Designing a minibinder against a bacterial plasmid maintenance system killer protein

A phenylalanine on one of the target's helices is the landmark of this binding site, the only large aromatic side chain among valines, leucines and loops that carry arginines and glutamates. The target is a bacterial plasmid maintenance system killer protein, and the binder is an 81-residue minibinder. Nothing here comes from a binding experiment: every structure and every effect is computed.

Target sequence: MEIEFGSRDLVRCYEDSREATRRWGKEVAERYVERIELIYRAKTVNELFLISSLRLHPLRGGRRGQLSITLRGRWRLIVSVPEGAERVRVDEVSNHYDD

Starting binder: QESERKRREALRLLEEDKDLKFYEGGMIETSDGTIILFDVSDDYVWFQIFDRNGRSTAVEMPLSSVPPEIAEKIREAREAQ

Here is the predicted structure of the unmutated complex.
């Protein structure tokens, strides 16, 4: 499945594990790369909902339209699927969300 | 026109499937693998629907237009948060 990255930093963190490790620590960085690889391999976003370890679920209110994927501990990978699109946008990696 | 078609399509999915699965966090799965995400604000519900090809569609409608059993489950999910 195609992926659009919301920033250059998110691309760098996928392509260079040292950059991701510097930003988020080794465990979160490894999970980020694993999650991106899973998205690339999936045919549709629907397949991601079937993977229980992702705990893929919608965010509410002002985050409506965004989805949360578990990385490690409180760390989440935030993604979206624009209306009419068949691709995932990687929006953010954050530890600020209780979901 | 477009909004009305989307609304009718969403209601058809909810009314015709007898085996809807509700998940914590605002998700419904149909028997054929369609995923429906929802959020409630005031008397309205917002749906984001992923068809079997993964194409996303979004629609908002009055909660009163949703089948009563489904509307009750949606309200319950909102209260649990």

The binder meets the target mainly with its strands, covering that phenylalanine, F49, and reaching the target's R60 and R64 and its loop from V81 to E86. Substitutions are always in the binder. Each mutant is made from, and compared with, the current lead, which at first is the starting design.

1. What does D39N do? The binder's D39, on strand 3, forms salt bridges with the target's R60 and R64 and a hydrogen bond to the backbone of G61. Prediction: the mutant binds far more weakly, with no reliable docked arrangement. Asparagine has nearly the shape of aspartate but no charge, so the negative charge between the arginines is probably what counts.

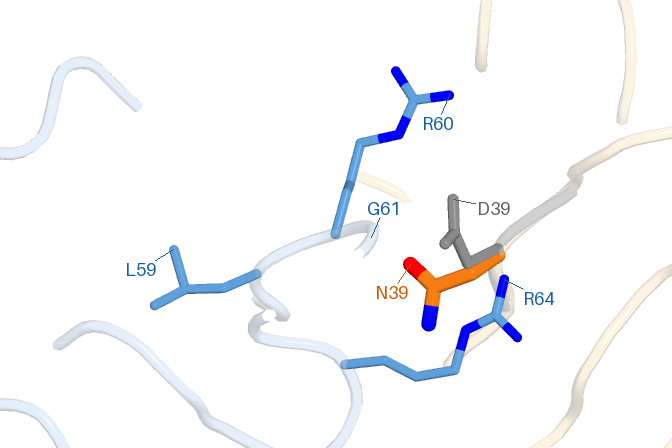
D39N overlaid on the earlier design's pose near target L59, R60, G61 and R64, with the old side chain gray, the new one orange and target residues blue. Each close-up shows one of several predicted models, with close polar atoms joined by dashes; the text follows the consensus of the predictions, so the two can differ.

2. How does W46Y fare? On strand 4, the binder's W46 lies against target R64 and G65. Prediction: affinity is about unchanged. Tyrosine keeps the R64 contact and loses G65, while binder A58 gains a backbone hydrogen bond to target E83. A smaller ring seems to be enough beside the arginine. The lead keeps W46.

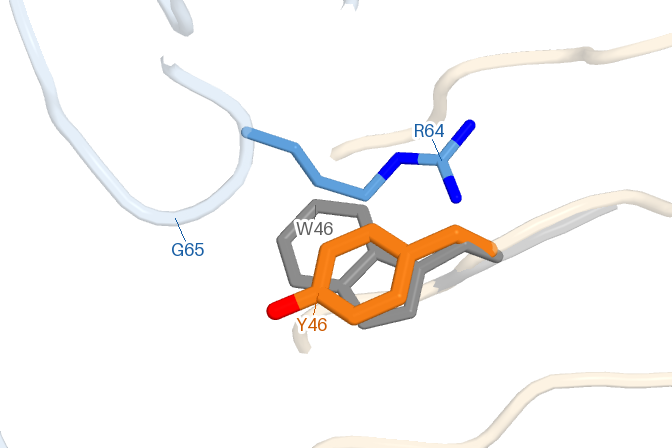
W46Y beside target R64 and G65.

3. What follows from F50D? The binder's F50, also on strand 4, nestles among target V45, F49 and V81, with its backbone hydrogen-bonded to N46. Prediction: affinity decreases sharply. The complex can no longer be modelled with confidence, plausibly because a short, charged side chain leaves this hydrophobic patch uncovered and is costly to bury.

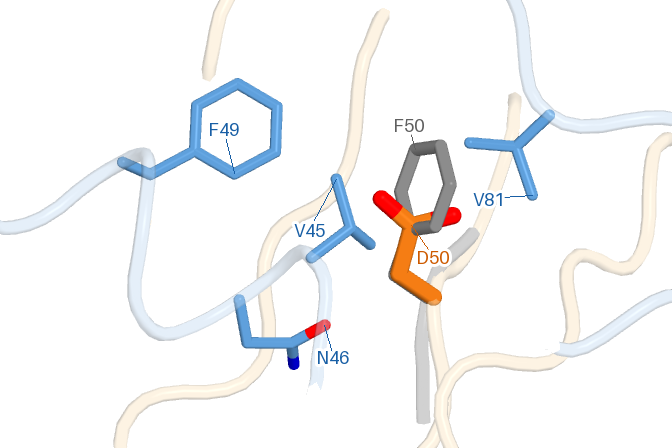
F50D superimposed on the earlier pose, with target V45, N46, F49 and V81.

4. What is the effect of G54K? The binder's G54, on strand 5, only grazes target T44, V45, N46, V81, A85 and E86. Prediction: the substitution greatly impairs binding, and no convincing complex emerges. With so many neighbors close by, there may be no room for lysine, or the backbone may need a shape that glycine adopts most easily.

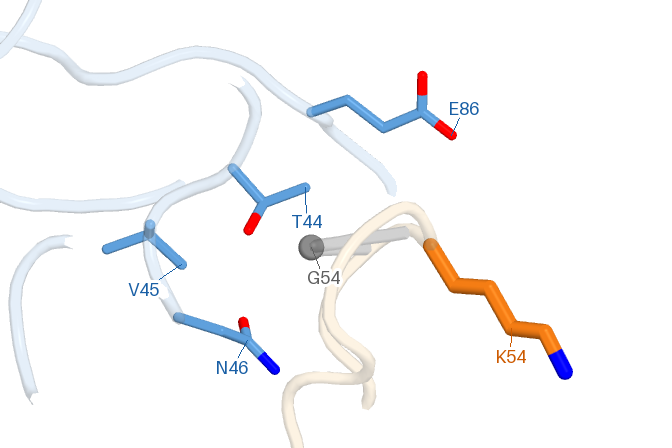
G54K placed on the earlier pose, near target T44, V45, N46 and E86.

5. How about R78Q? The binder's R78, on helix 2, rests against target R60, putting two positive charges close together. Prediction: this mutant binds more tightly. Glutamine stays against R60 and hydrogen-bonds to it, and the backbone bond from binder A58 to target E83 appears. Relief of the charge repulsion is the likely benefit. The R78Q mutant becomes the current lead.

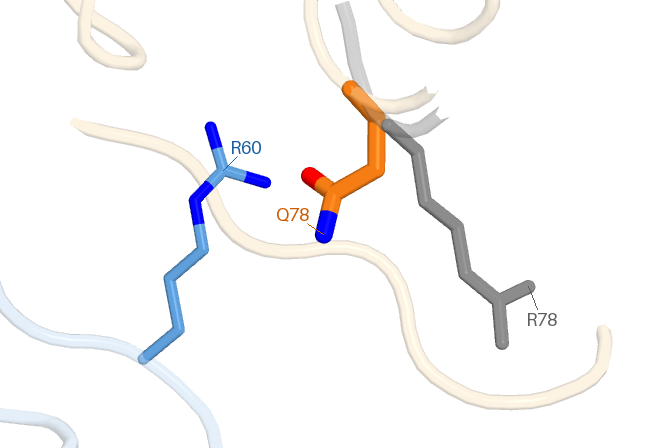
R78Q next to target R60.

6. What do I35Q, W46F and D51N do together? The binder's I35, on strand 3, touches target N46 and F49, W46 covers R64 and G65, and D51 makes a backbone hydrogen bond to N46. Prediction: the set strongly diminishes binding, leaving the binder's placement uncertain. A polar glutamine against F49 is one suspect, but the three effects cannot be separated.

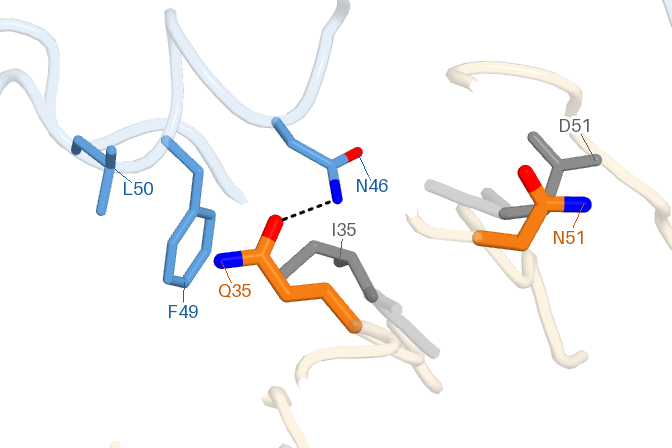
I35Q and D51N with target N46, F49 and L50.

7. What comes of combining M27V, S56L and A58V? The binder's M27, on strand 2, touches target F49. On strand 5, S56 contacts V81 and pairs backbone to backbone with G84, while A58 has its backbone bond to E83. Prediction: affinity stays roughly level. V27 still reaches F49, and L56 and V58 keep the backbone bonds and add packing against E83. However, binder F50 loses touch with F49, and binder R55 no longer packs against G84. Gains and losses may cancel, and none of the substitutions is kept.

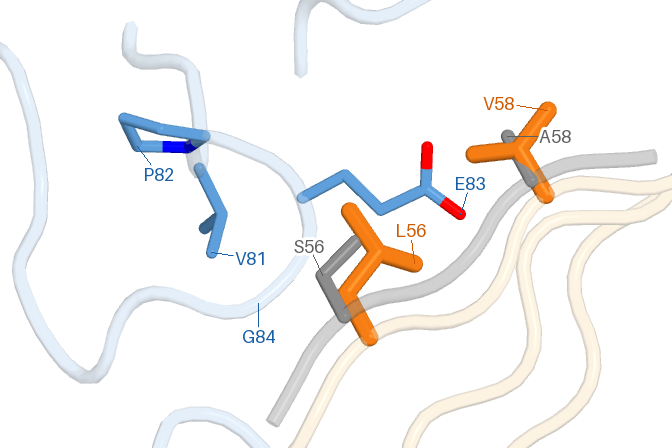
S56L and A58V along target V81, P82, E83 and G84.

8. And S56L by itself? As before, the binder's serine touches target V81 and shares a backbone hydrogen bond with G84. Prediction: the mutant binds much more weakly. Leucine still contacts V81, but the G84 bond is gone, as is the packing of binder R55 against G84. Leucine may disturb the pairing with this loop in a way that M27V, A58V or both made up for in the previous mutant.

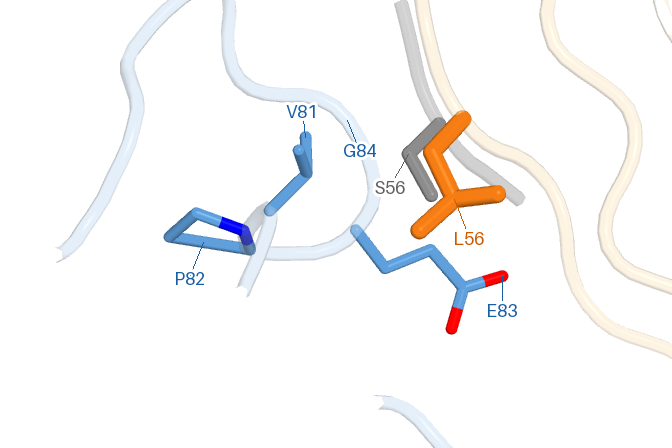
S56L facing target V81, P82, E83 and G84.

9. What does M27W bring? The binder's methionine has one steady partner, target F49. Prediction: the substitution boosts binding. Tryptophan lies against the same residue, although binder F50 loses its contact with F49 and binder S56 its contact with V81. The contacts alone do not explain the gain, but a broad ring may cover F49 better. M27W is carried forward alongside R78Q.

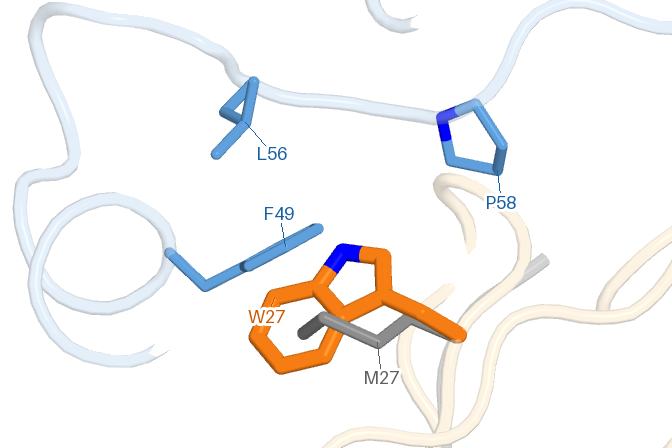
M27W with target F49, L56 and P58.

10. Does S41Q make a difference? The binder's S41, on strand 3, only brushes target R64. Prediction: binding is essentially unaffected. Glutamine comes near G61 as well as R64 but engages neither firmly, as might be expected at the rim of the interface. Serine stays.

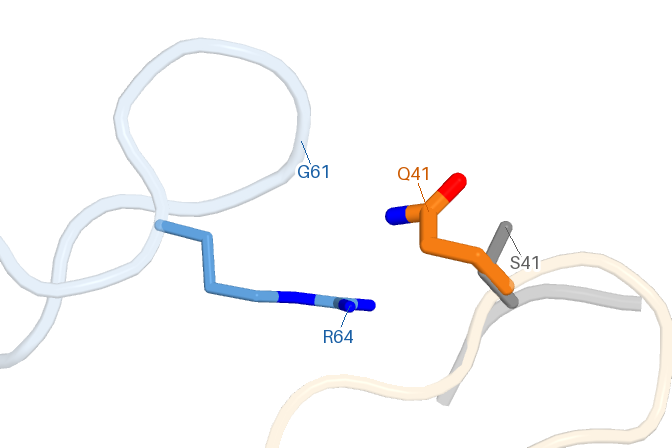
S41Q near target G61 and R64.

11. What happens with E24L, F50N and A58L? The binder's E24 sits in a loop with no lasting target contact. F50 touches target V45 and V81 and bonds through its backbone to N46, and A58 bonds likewise to E83. Prediction: affinity falls steeply, and no dependable binding mode is found. F50N echoes F50D by putting a small polar group on the hydrophobic patch, though the other two substitutions may contribute.

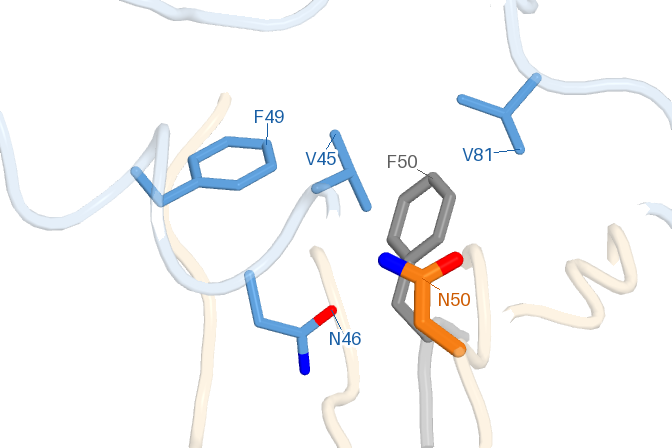
F50N overlaid on the earlier pose, among target V45, N46, F49 and V81.

12. Where does Q78L lead? In the current lead, the binder's Q78 leans on target R60. Prediction: the mutant binds about as tightly as the lead. Leucine leans on R60 too. Since its side chain cannot form hydrogen bonds, the earlier gain from R78Q probably came mainly from removing the positive charge. Glutamine is retained.

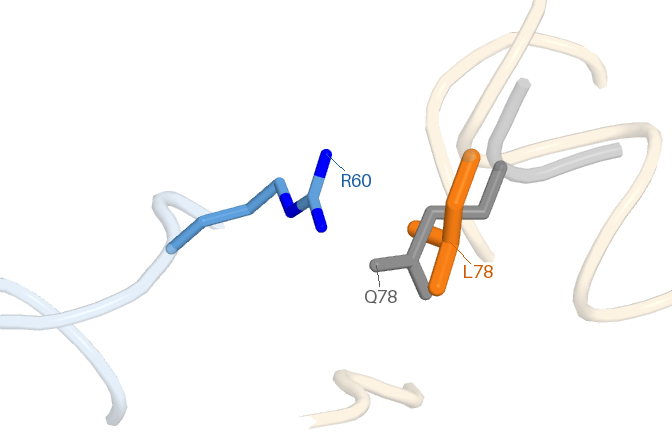
Q78L beside target R60.

13. How does R52P play out? The binder's R52 lies in a loop, in only glancing contact with target T44 and N46. Prediction: there is no appreciable change in affinity. Proline skims the same two residues, which suggests that the loop accepts a rigid residue and that the arginine adds little. The lead is unchanged.

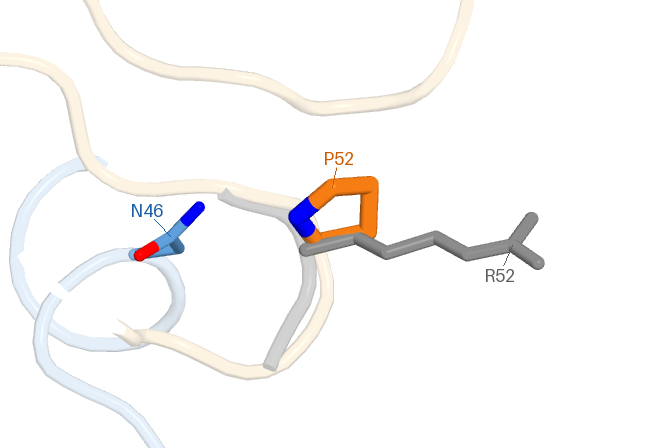
R52P close to target N46.

14. What is the joint effect of D39G, F50Y and Q81W? The binder's D39 touches target R60, bonds to the G61 backbone and forms a salt bridge with R64. F50 contacts V45, V81 and N46, and the binder's last residue, Q81, hydrogen-bonds to R60. Prediction: binding is severely impaired, with no trustworthy model of the complex. Given D39N, losing the aspartate could be enough, so this mutant says little about tyrosine at 50 or tryptophan at 81.

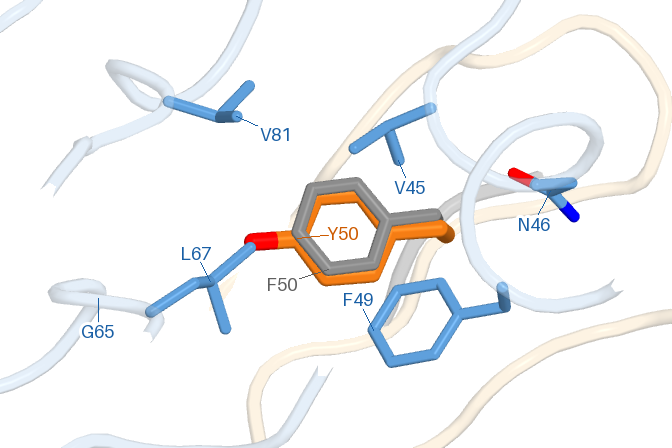
F50Y with target V45, N46, F49, G65, L67 and V81.

15. What about W27L, Y44R and W46E? The binder's W27 rests on target F49 and W46 on R64 and G65, while Y44, on strand 4, has no steady target partner. Prediction: the mutant binds far more weakly. L27 still touches F49, binder F50 regains that contact, and R44 finds no partner. E46 forms a salt bridge with R64, but binder D39 loses its hold on both R64 and G61. The glutamate may be competing with D39, though the loss of W27 or the added positive charge could also matter.

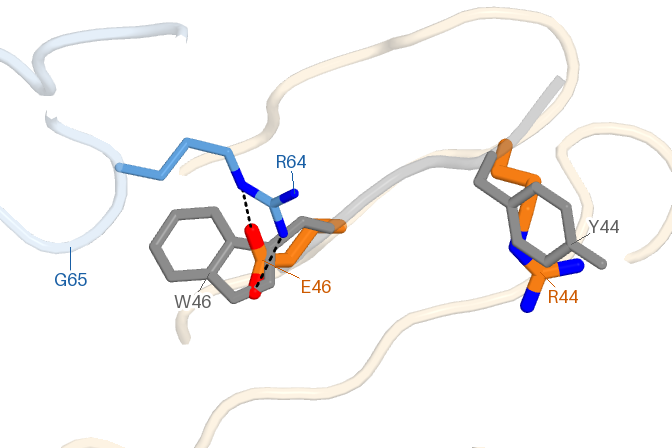
W46E and Y44R near target R64 and G65.

16. What does R55V change? The binder's R55, on strand 5, lies against target E86 and forms a salt bridge with it. Prediction: affinity holds about steady. Valine gives up the bridge and packs against G84 and E86. The charge pair may be worth little, or the new packing may replace it. Arginine remains in the lead.

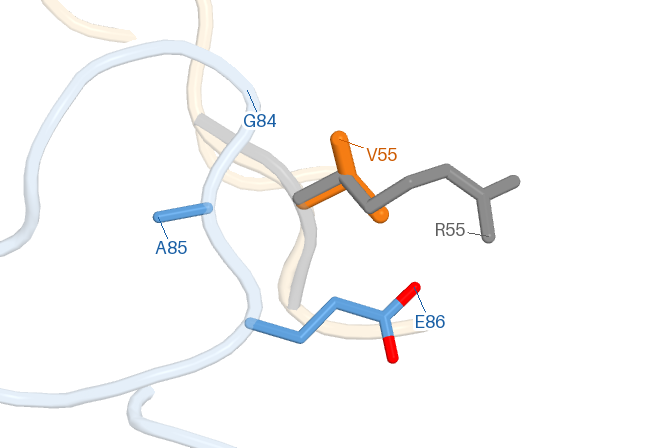
R55V alongside target G84, A85 and E86.

17. How do I35L, L37A and S56M work as a set? On strand 3, the binder's I35 contacts target N46 and F49, and L37 contacts F49 and P58. S56 pairs with the G84 backbone. Prediction: affinity increases. L35 keeps both partners, A37 keeps only P58, and binder F50 touches F49 again. M56 lies against V81 and E83 and pairs with the backbones of both G84 and A85. Binder R55 gains a hydrogen bond to the G84 backbone, and binder Q48 trades its bond to V81 for contact with G65. Flexible methionine may fit the loop more easily than branched leucine did, but no single substitution can be credited. All three join the lead.

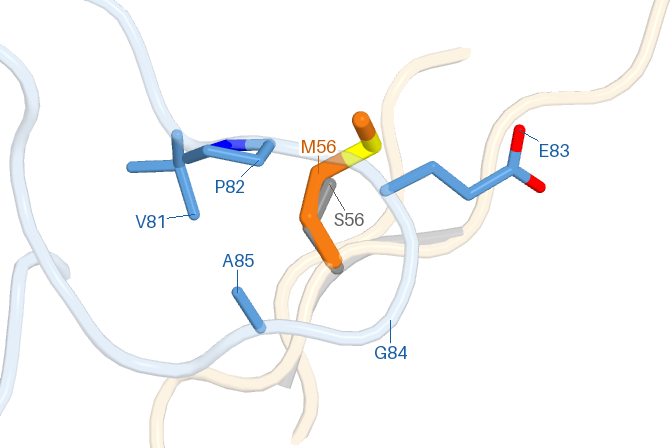
S56M against target V81, P82, E83, G84 and A85.

18. What results from G33T, A37P and F50G? The binder's G33, on strand 3, makes a backbone hydrogen bond to target N46, A37 touches P58, and F50 sits among V45, F49 and V81. Prediction: the combination drastically diminishes binding, and the binder finds no well-defined position. Glycine would leave the hydrophobic patch bare, proline could disrupt the strand, and threonine could crowd N46. Any of these might be responsible.

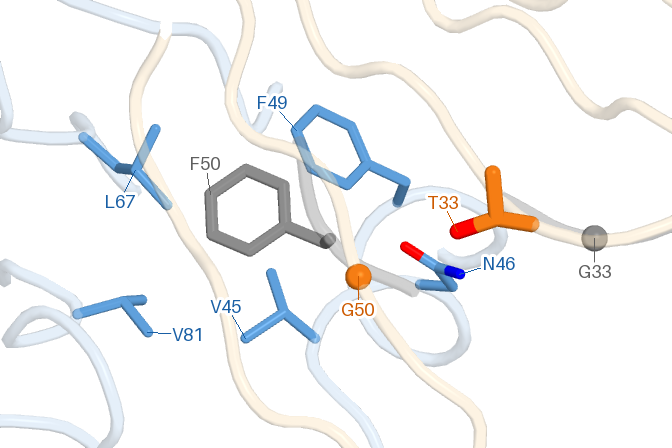
F50G and G33T with target V45, N46, F49, L67 and V81.

The best design overall is mutant 17, which carries M27W, I35L, L37A, S56M and R78Q. It is predicted to bind far more tightly than the starting design, and its interface is modelled with confidence.

Final binder: QESERKRREALRLLEEDKDLKFYEGGWIETSDGTLIAFDVSDDYVWFQIFDRNGRMTAVEMPLSSVPPEIAEKIREAQEAQ

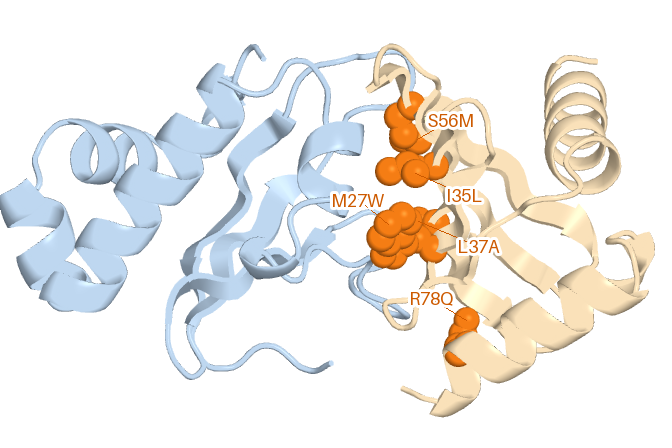
The whole final complex, with the target pale blue, the binder pale orange and the side chains that differ from the start as orange spheres.

So what does this target want? The predictions favor hydrophobic cover for its V45, F49 and V81, supplied by phenylalanine at binder position 50, tryptophan at 27 and an aliphatic residue at 35. Every mutant that replaces F50 is predicted to bind far more weakly, though only F50D tests the position alone. At the target's R60 and R64, the predictions favor aspartate at binder position 39, an aromatic residue such as tryptophan or tyrosine at 46, and an uncharged residue at 78.

The favored design also keeps its backbone hydrogen bonds, from binder positions 33, 50 and 51 to target N46 and from 56 and 58 to the target's E83 to A85 stretch. Glycine is the safer choice at 54, and methionine suits 56 in the company of L35 and A37. Binder positions 41, 52 and 55 each tolerate the one alternative tried. The predictions argue against neutralizing D39, putting a charge on the hydrophobic patch, placing a positive residue against R60, adding a long side chain at 54, and introducing leucine at 56 on its own.